User: How does an antibody grip a surface where greasy side chains lie among charges of both signs? The target is a UPF0033 domain-containing protein from Gammaproteobacteria.

Target: MEELDTRHLLCPMPVIKLQKRMELLTPTDRIRVRATDPGVLHDIPAWCRIHGHQVMNVVELEEEILIDVEYGGADK

Starting antibody Fv: VH: QVQLVQSGAEVKKPGASVKVSCKAFGYTFRKHNIHWVRQAPGQGLEWVGWIVPGIGLTRYAQKFQGRVTMTRDTSISTAYMELSRLRSDDTAVYYCARLRVYDNGAFDSWGQGTMVTVSS VL: DIQMTQSPSSVSASVGDRVTIACQASQYVRDDLNWYQQRPGKAPQLLIYKASSLQSGVPSRFSGSGSGTDFTLTINSLQPEDFATYYCQQNGLSPTTFGGGTKLEIK

Structure prediction before any mutation:
Amino acid sequence: MEELDTRHLLCPMPVIKLQKRMELLTPTDRIRVRATDPGVLHDIPAWCRIHGHQVMNVVELEEEILIDVEYGGADK
Amino acid sequence: QVQLVQSGAEVKKPGASVKVSCKAFGYTFRKHNIHWVRQAPGQGLEWVGWIVPGIGLTRYAQKFQGRVTMTRDTSISTAYMELSRLRSDDTAVYYCARLRVYDNGAFDSWGQGTMVTVSS
Amino acid sequence: DIQMTQSPSSVSASVGDRVTIACQASQYVRDDLNWYQQRPGKAPQLLIYKASSLQSGVPSRFSGSGSGTDFTLTINSLQPEDFATYYCQQNGLSPTTFGGGTKLEIK
């Protein structure tokens, strides 16, 4: 699974980077976002809902947050 | 040793609600998504939904939208699934399962199951 | 939703036999295919994840193969404890879906 490193970036930069990268993906592709700003816990799921993408996993680790996103899931 | 312990069997009448609990042991509760899966007698497995314990984000299978609510209490490492407006075809064993951290979709630990019987 | 078709729906075999169980997805799911064992009256237990990776503690007589849409679980040299129902699960596309199950019975 492809990773997108947004650690040490503050909102809105993680969502902006995700948006740009998602424009290059195709249906069923998945990407793991690595982040440290807790704002991603709200912003990425909200962005995905608006654009018809699916959040597949959200993990809060000690030093980072992982969010897995699938391009164009069933709720589009 | 990872363990998920569910609440006991329930018998309900049509139209009622049921709330099933799933208490986690042996791991950091907020690090793993919790899925709920049911199995009607003699039938296969059916996904109900999932919850992210740390932030309470949920997703439900379309079939259960409007009837299921998944919650958690992180202070006691417990996830909950409430199903309302019960009907006879909701009779099933309801399982909680945890998702592996570093891949998308294997359930590496399951609760023992909670039988919910809906009958008049 | 992705339909998961398991075959056969049941199989009779003897201790020591080799059994294969097939699982077919209605769409491409990469290698995001898992296998579970469910003994009568028990919760499912993970056997194989990512099509071919053996879960910790699972005997090496279990193996998985395949990718895309066609997947196989193989059990070499069946043991008495292997008589159970087996389910495949895809989580390559939302929502996750399970196969209908394959019941493995003693001959």

Expert: It has to cover nonpolar groups without stranding charged ones away from water or a partner. Structures and binding changes here are computed for each variant rather than measured. Numbering runs sequentially along each chain, not by an antibody scheme.

User: The starting design has no reliable pose, so the contacts of heavy Y102 in CDR-H3 are unknown. How does heavy Y102E look for binding?

Expert: Poor; predicted binding deteriorates. This mutant cannot be placed reliably either, so contacts offer no explanation.

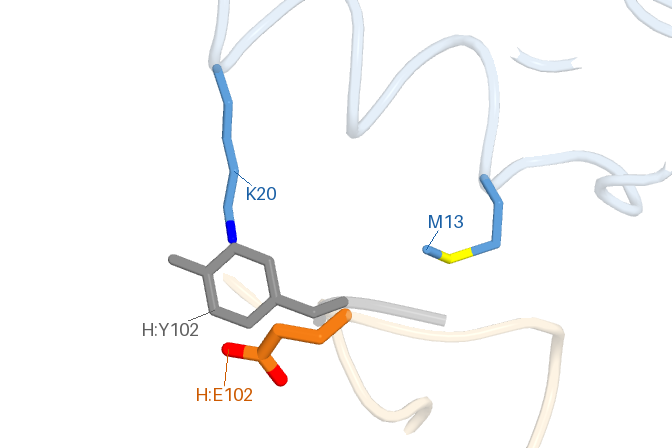
Heavy Y102E near target M13 and K20, with the old binder laid onto the new pose, the old side chain gray, the new orange and target residues blue. Only one of the repeated predictions is pictured each time, with dashes for its possible hydrogen bonds; the text follows the consensus of the predictions, so the two can differ.

User: Heavy W50 in CDR-H2 also has no known partners. Does heavy W50Y improve binding to the target?

Expert: No, it makes modelled binding worse. The pose remains too uncertain to say why, and tryptophan stays.

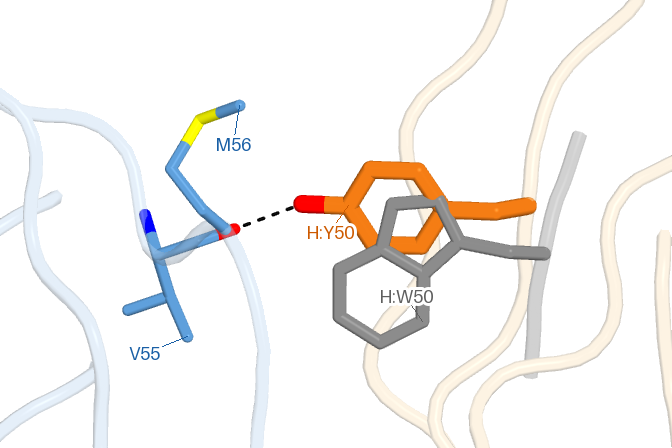
Heavy W50Y with target V55 and M56.

User: Assess whether light L93R, at a CDR-L3 leucine whose contacts are equally uncertain, damages binding.

Expert: It doesn't; predicted binding improves. A credible pose appears, with the arginine against target T28. A long polar side chain may suit that neighbor better than leucine. This becomes the best design so far.

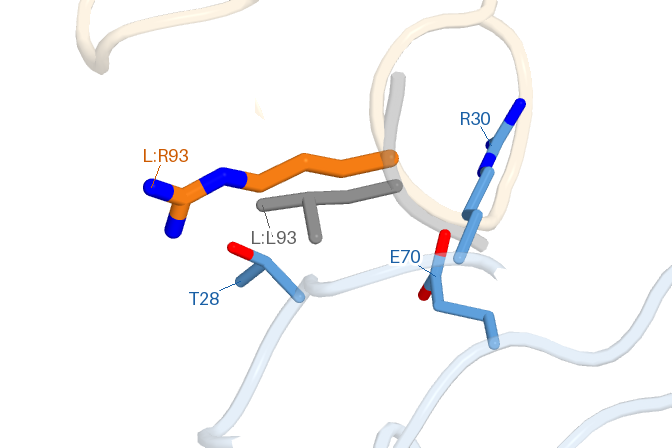
Light L93R with target T28, R30 and E70.

User: Heavy R59 in CDR-H2 hydrogen-bonds to target Q54. Light S94 in CDR-L3 touches target M56 and makes a backbone hydrogen bond with E70. How does heavy R59Y/light S94G look?

Expert: Promising: computed binding improves, and both mutations are kept. The tyrosine lies against target Q54 and M56, while the glycine makes backbone hydrogen bonds with target R30 and E70. Either ring packing or backbone freedom could be responsible.

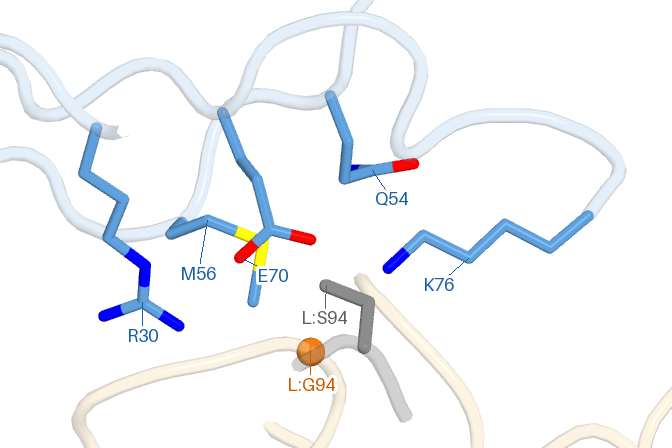
Light S94G with target R30, M56 and E70.

User: In CDR-H2, heavy G54 grazes target E60, and heavy L57 rests on target P45 and V55. Does heavy G54R/L57M improve binding?

Expert: No, predicted binding is worse, so neither is kept. The arginine forms a salt bridge with target E60, and methionine retains leucine's partners. These contacts don't explain the decline, but they show that a new ion pair guarantees nothing.

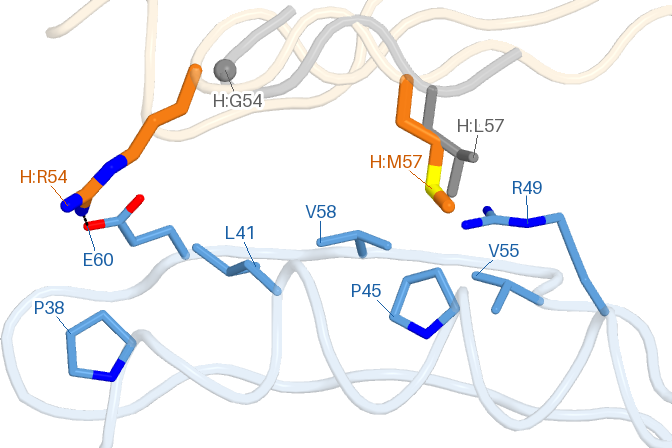
Heavy G54R/L57M with target P45, V55 and E60.

User: Heavy R30 in CDR-H1 forms a salt bridge with target E60, and heavy V52 in CDR-H2 contacts target V58. Assess whether heavy R30T/V52F damages binding.

Expert: It doesn't; modelled binding improves, and both carry forward. Threonine has no lasting contact, phenylalanine stays on target V58, and heavy K31 now meets target E60 through packing and a backbone-to-backbone hydrogen bond. That pairing or the larger ring may outweigh the lost salt bridge.

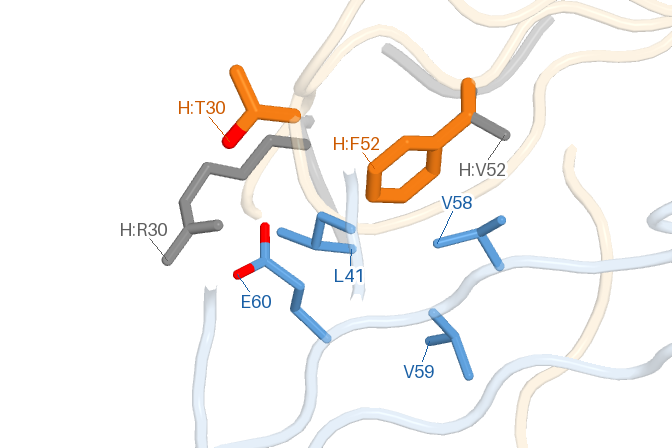
Heavy R30T/V52F with target L41, V58 and E60.

User: Heavy Y102 now sits against target L61 and L66. How does heavy Y102R look for binding?

Expert: Promising: binding is predicted to improve, making this the best design so far. Arginine keeps the contact with target L61 and adds a salt bridge with E64 and a backbone hydrogen bond with R32, though target R34 puts a like charge nearby. A long stem with a positive tip plausibly suits this partly greasy, partly acidic patch.

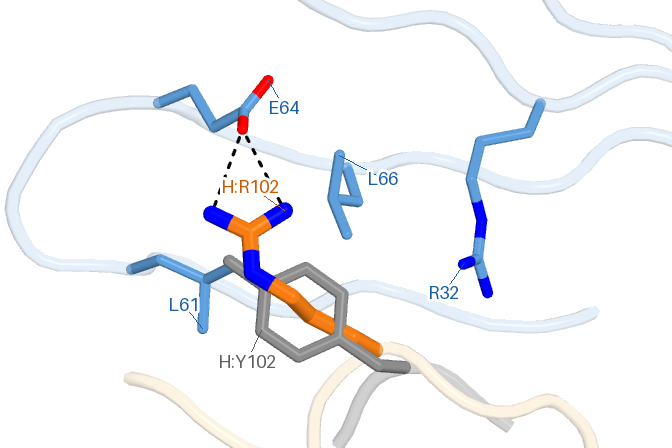
Heavy Y102R with target R32, L61, E64 and L66.

User: Heavy L57 contacts target P45 and V55, while heavy D103 in CDR-H3 only brushes target R32. Does heavy L57I/D103W improve binding?

Expert: No, computed binding worsens, and the pair is dropped. Isoleucine holds target P45 but loses V55, and tryptophan hardly reaches target R32. Altered branching or a large ring left without a partner could be the cost.

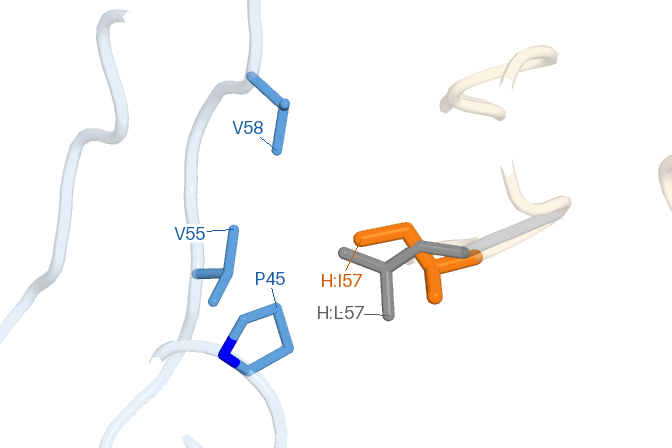
Heavy L57I with target P45, V55 and V58.

User: Heavy N33 in CDR-H1 hydrogen-bonds to target N57. Assess whether heavy N33L damages binding.

Expert: It doesn't; predicted binding improves, and leucine is kept. It packs against target N57, although heavy W50 loses its hydrogen bond to the target M56 backbone. Nonpolar packing may be worth more here because a polar group must shed water before it can bond.

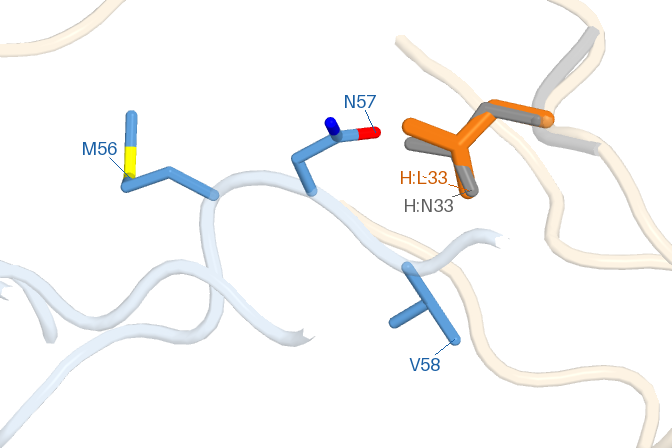
Heavy N33L with target M56, N57 and V58.

User: Heavy Y59 covers target Q54 and M56, and heavy R102 engages target R32, L61 and E64, close to R34. How does heavy Y59R/R102V look?

Expert: Very poor; modelled binding deteriorates sharply, so neither stays. Heavy R59 touches and hydrogen-bonds to target Q54 but leaves M56, while valine merely grazes target R32. Valine is probably too short, though both mutations may contribute.

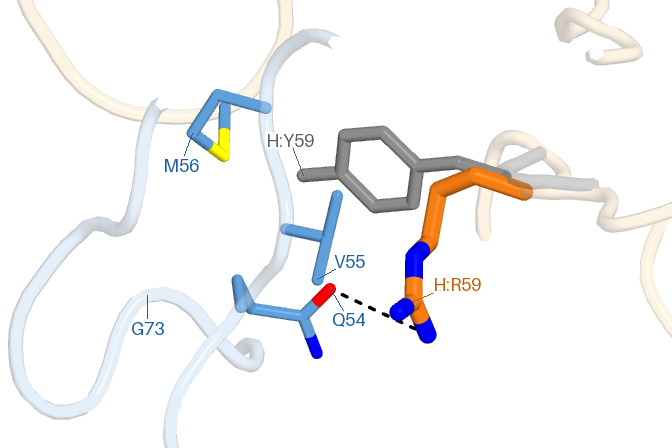
Heavy Y59R with target Q54, V55 and M56.

User: With that same arginine on target R32, L61 and E64, does heavy R102K improve binding?

Expert: No, it's predicted to be roughly neutral, and arginine stays. Lysine retains only the packing on target L61, which heavy V101 stops touching. The salt bridge therefore seems dispensable, and length or overall positive charge may matter more. Easing repulsion from target R34 could also offset the losses.

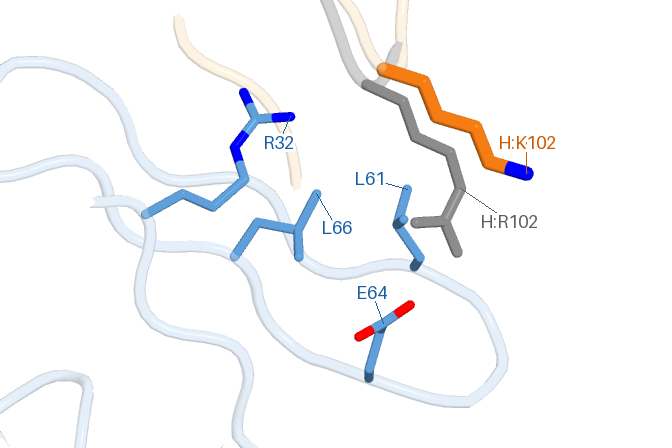
Heavy R102K with target R32, L61, E64 and L66.

User: In CDR-L3, light N91 makes a backbone hydrogen bond with target R30, and light G92 skims target T28, R30 and E70. Assess whether light N91G/G92L damages binding.

Expert: It does; computed binding suffers badly, and the mutant is set aside. Both new residues make backbone hydrogen bonds with target R30, but light G94 loses its own, and heavy F52 loses a contact with target E60. Moving the glycine and adding bulk may distort the loop.

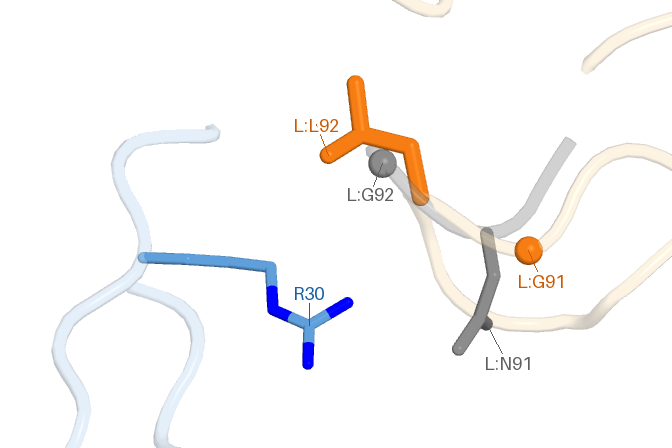
Light N91G/G92L with target R30.

User: Heavy N104 in CDR-H3 brushes target M1 and R32, while light R93 touches and hydrogen-bonds to target T28. How does heavy N104S/light R93N look?

Expert: Very poor; predicted binding falls steeply, and neither is kept. The pose shifts, leaving serine faintly touching target V59 and L61, and asparagine against target M1. Heavy L33 and W50 gain contacts along target M56 to V58, but heavy K31 leaves target E60 and heavy H32 leaves target V59. Losing the hold on target T28 may let the antibody slide, though the two mutations' effects cannot be separated.

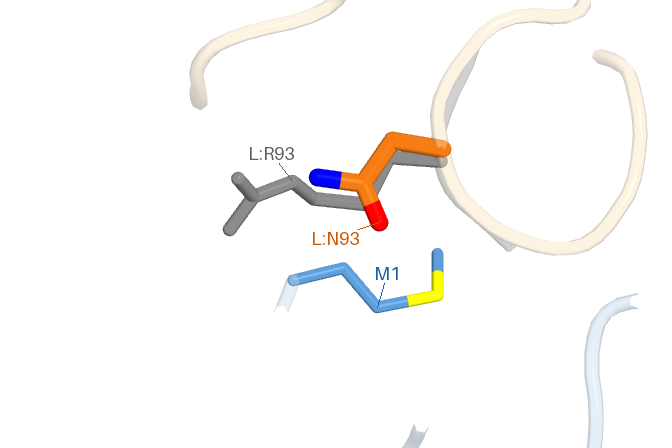
Light R93N near target M1, with the old binder laid onto the new pose.

User: Heavy I55 in CDR-H2 leans on target H42, and heavy L99 in CDR-H3 just reaches target N57. Does heavy I55E/L99H improve binding?

Expert: No, it makes modelled binding far worse, and both are dropped. Histidine touches and hydrogen-bonds to target N57, but glutamate lies against target L41, and heavy F52 loses target E60. Placing a charge against leucine is a plausible penalty, as is crowding by histidine.

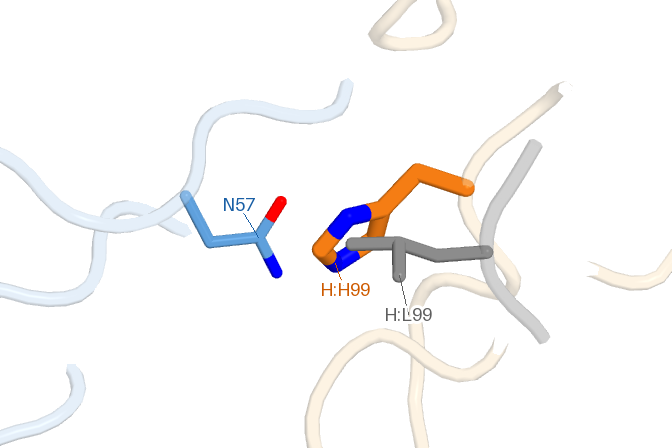
Heavy L99H with target N57.

User: Light N91 still has its backbone hydrogen bond with target R30. Assess whether light N91D damages binding.

Expert: It doesn't; predicted binding is stable. The bond persists, presumably because it depends little on the side chain, and heavy N104 gains a hydrogen bond to target D68 without evident benefit. Asparagine stays.

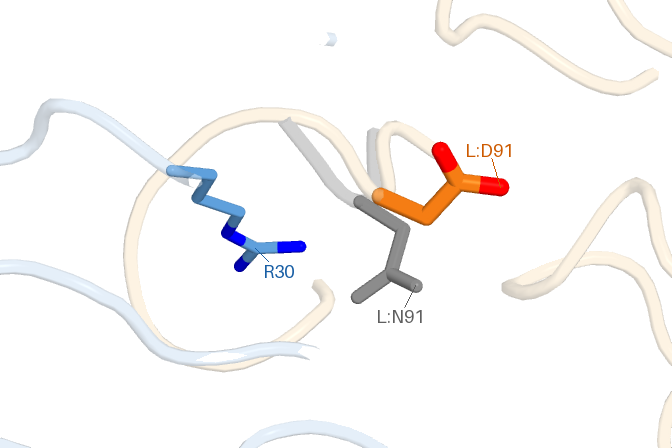
Light N91D with target R30.

User: Which design is best overall?

Expert: The one carrying heavy R30T/N33L/V52F/R59Y/Y102R and light L93R/S94G. Its predicted binding is far better than the starting design's, and its interface is modelled with confidence.

Final design: VH: QVQLVQSGAEVKKPGASVKVSCKAFGYTFTKHLIHWVRQAPGQGLEWVGWIFPGIGLTYYAQKFQGRVTMTRDTSISTAYMELSRLRSDDTAVYYCARLRVRDNGAFDSWGQGTMVTVSS VL: DIQMTQSPSSVSASVGDRVTIACQASQYVRDDLNWYQQRPGKAPQLLIYKASSLQSGVPSRFSGSGSGTDFTLTINSLQPEDFATYYCQQNGRGPTTFGGGTKLEIK

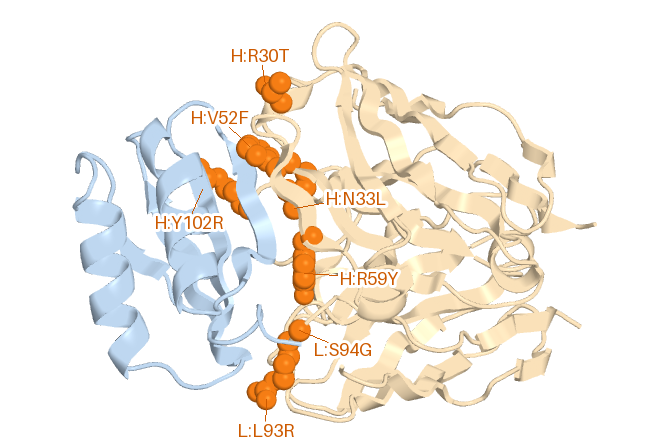
The whole final complex, with the target pale blue, the binder pale orange and side chains that differ from the start as orange spheres.

User: What does this target want from a binder?

Expert: The predictions favor nonpolar and aromatic side chains along the target strand from Q54 to E60 and the helix beside it. Heavy W50 and Y59 cover target Q54 to M56, heavy L33 meets target N57, and heavy F52 spans target L41, V58 and E60. Heavy I55 and L57 rest on the helix at target H42 and P45, while heavy K31 pairs with the target E60 backbone.

They also favor long, positive side chains: arginine or lysine at heavy 102 against target L61, and arginine at light 93 against target T28. The preferred CDR-L3 has glycines at light 92 and 94 and makes backbone hydrogen bonds with target R30 and E70.

They argue against short side chains at heavy 102 or light 93, charge at heavy 55, and bulk at light 92 or heavy 103, although each of these warnings rests on paired mutations. An added salt bridge or hydrogen bond is not by itself a sign of better predicted binding.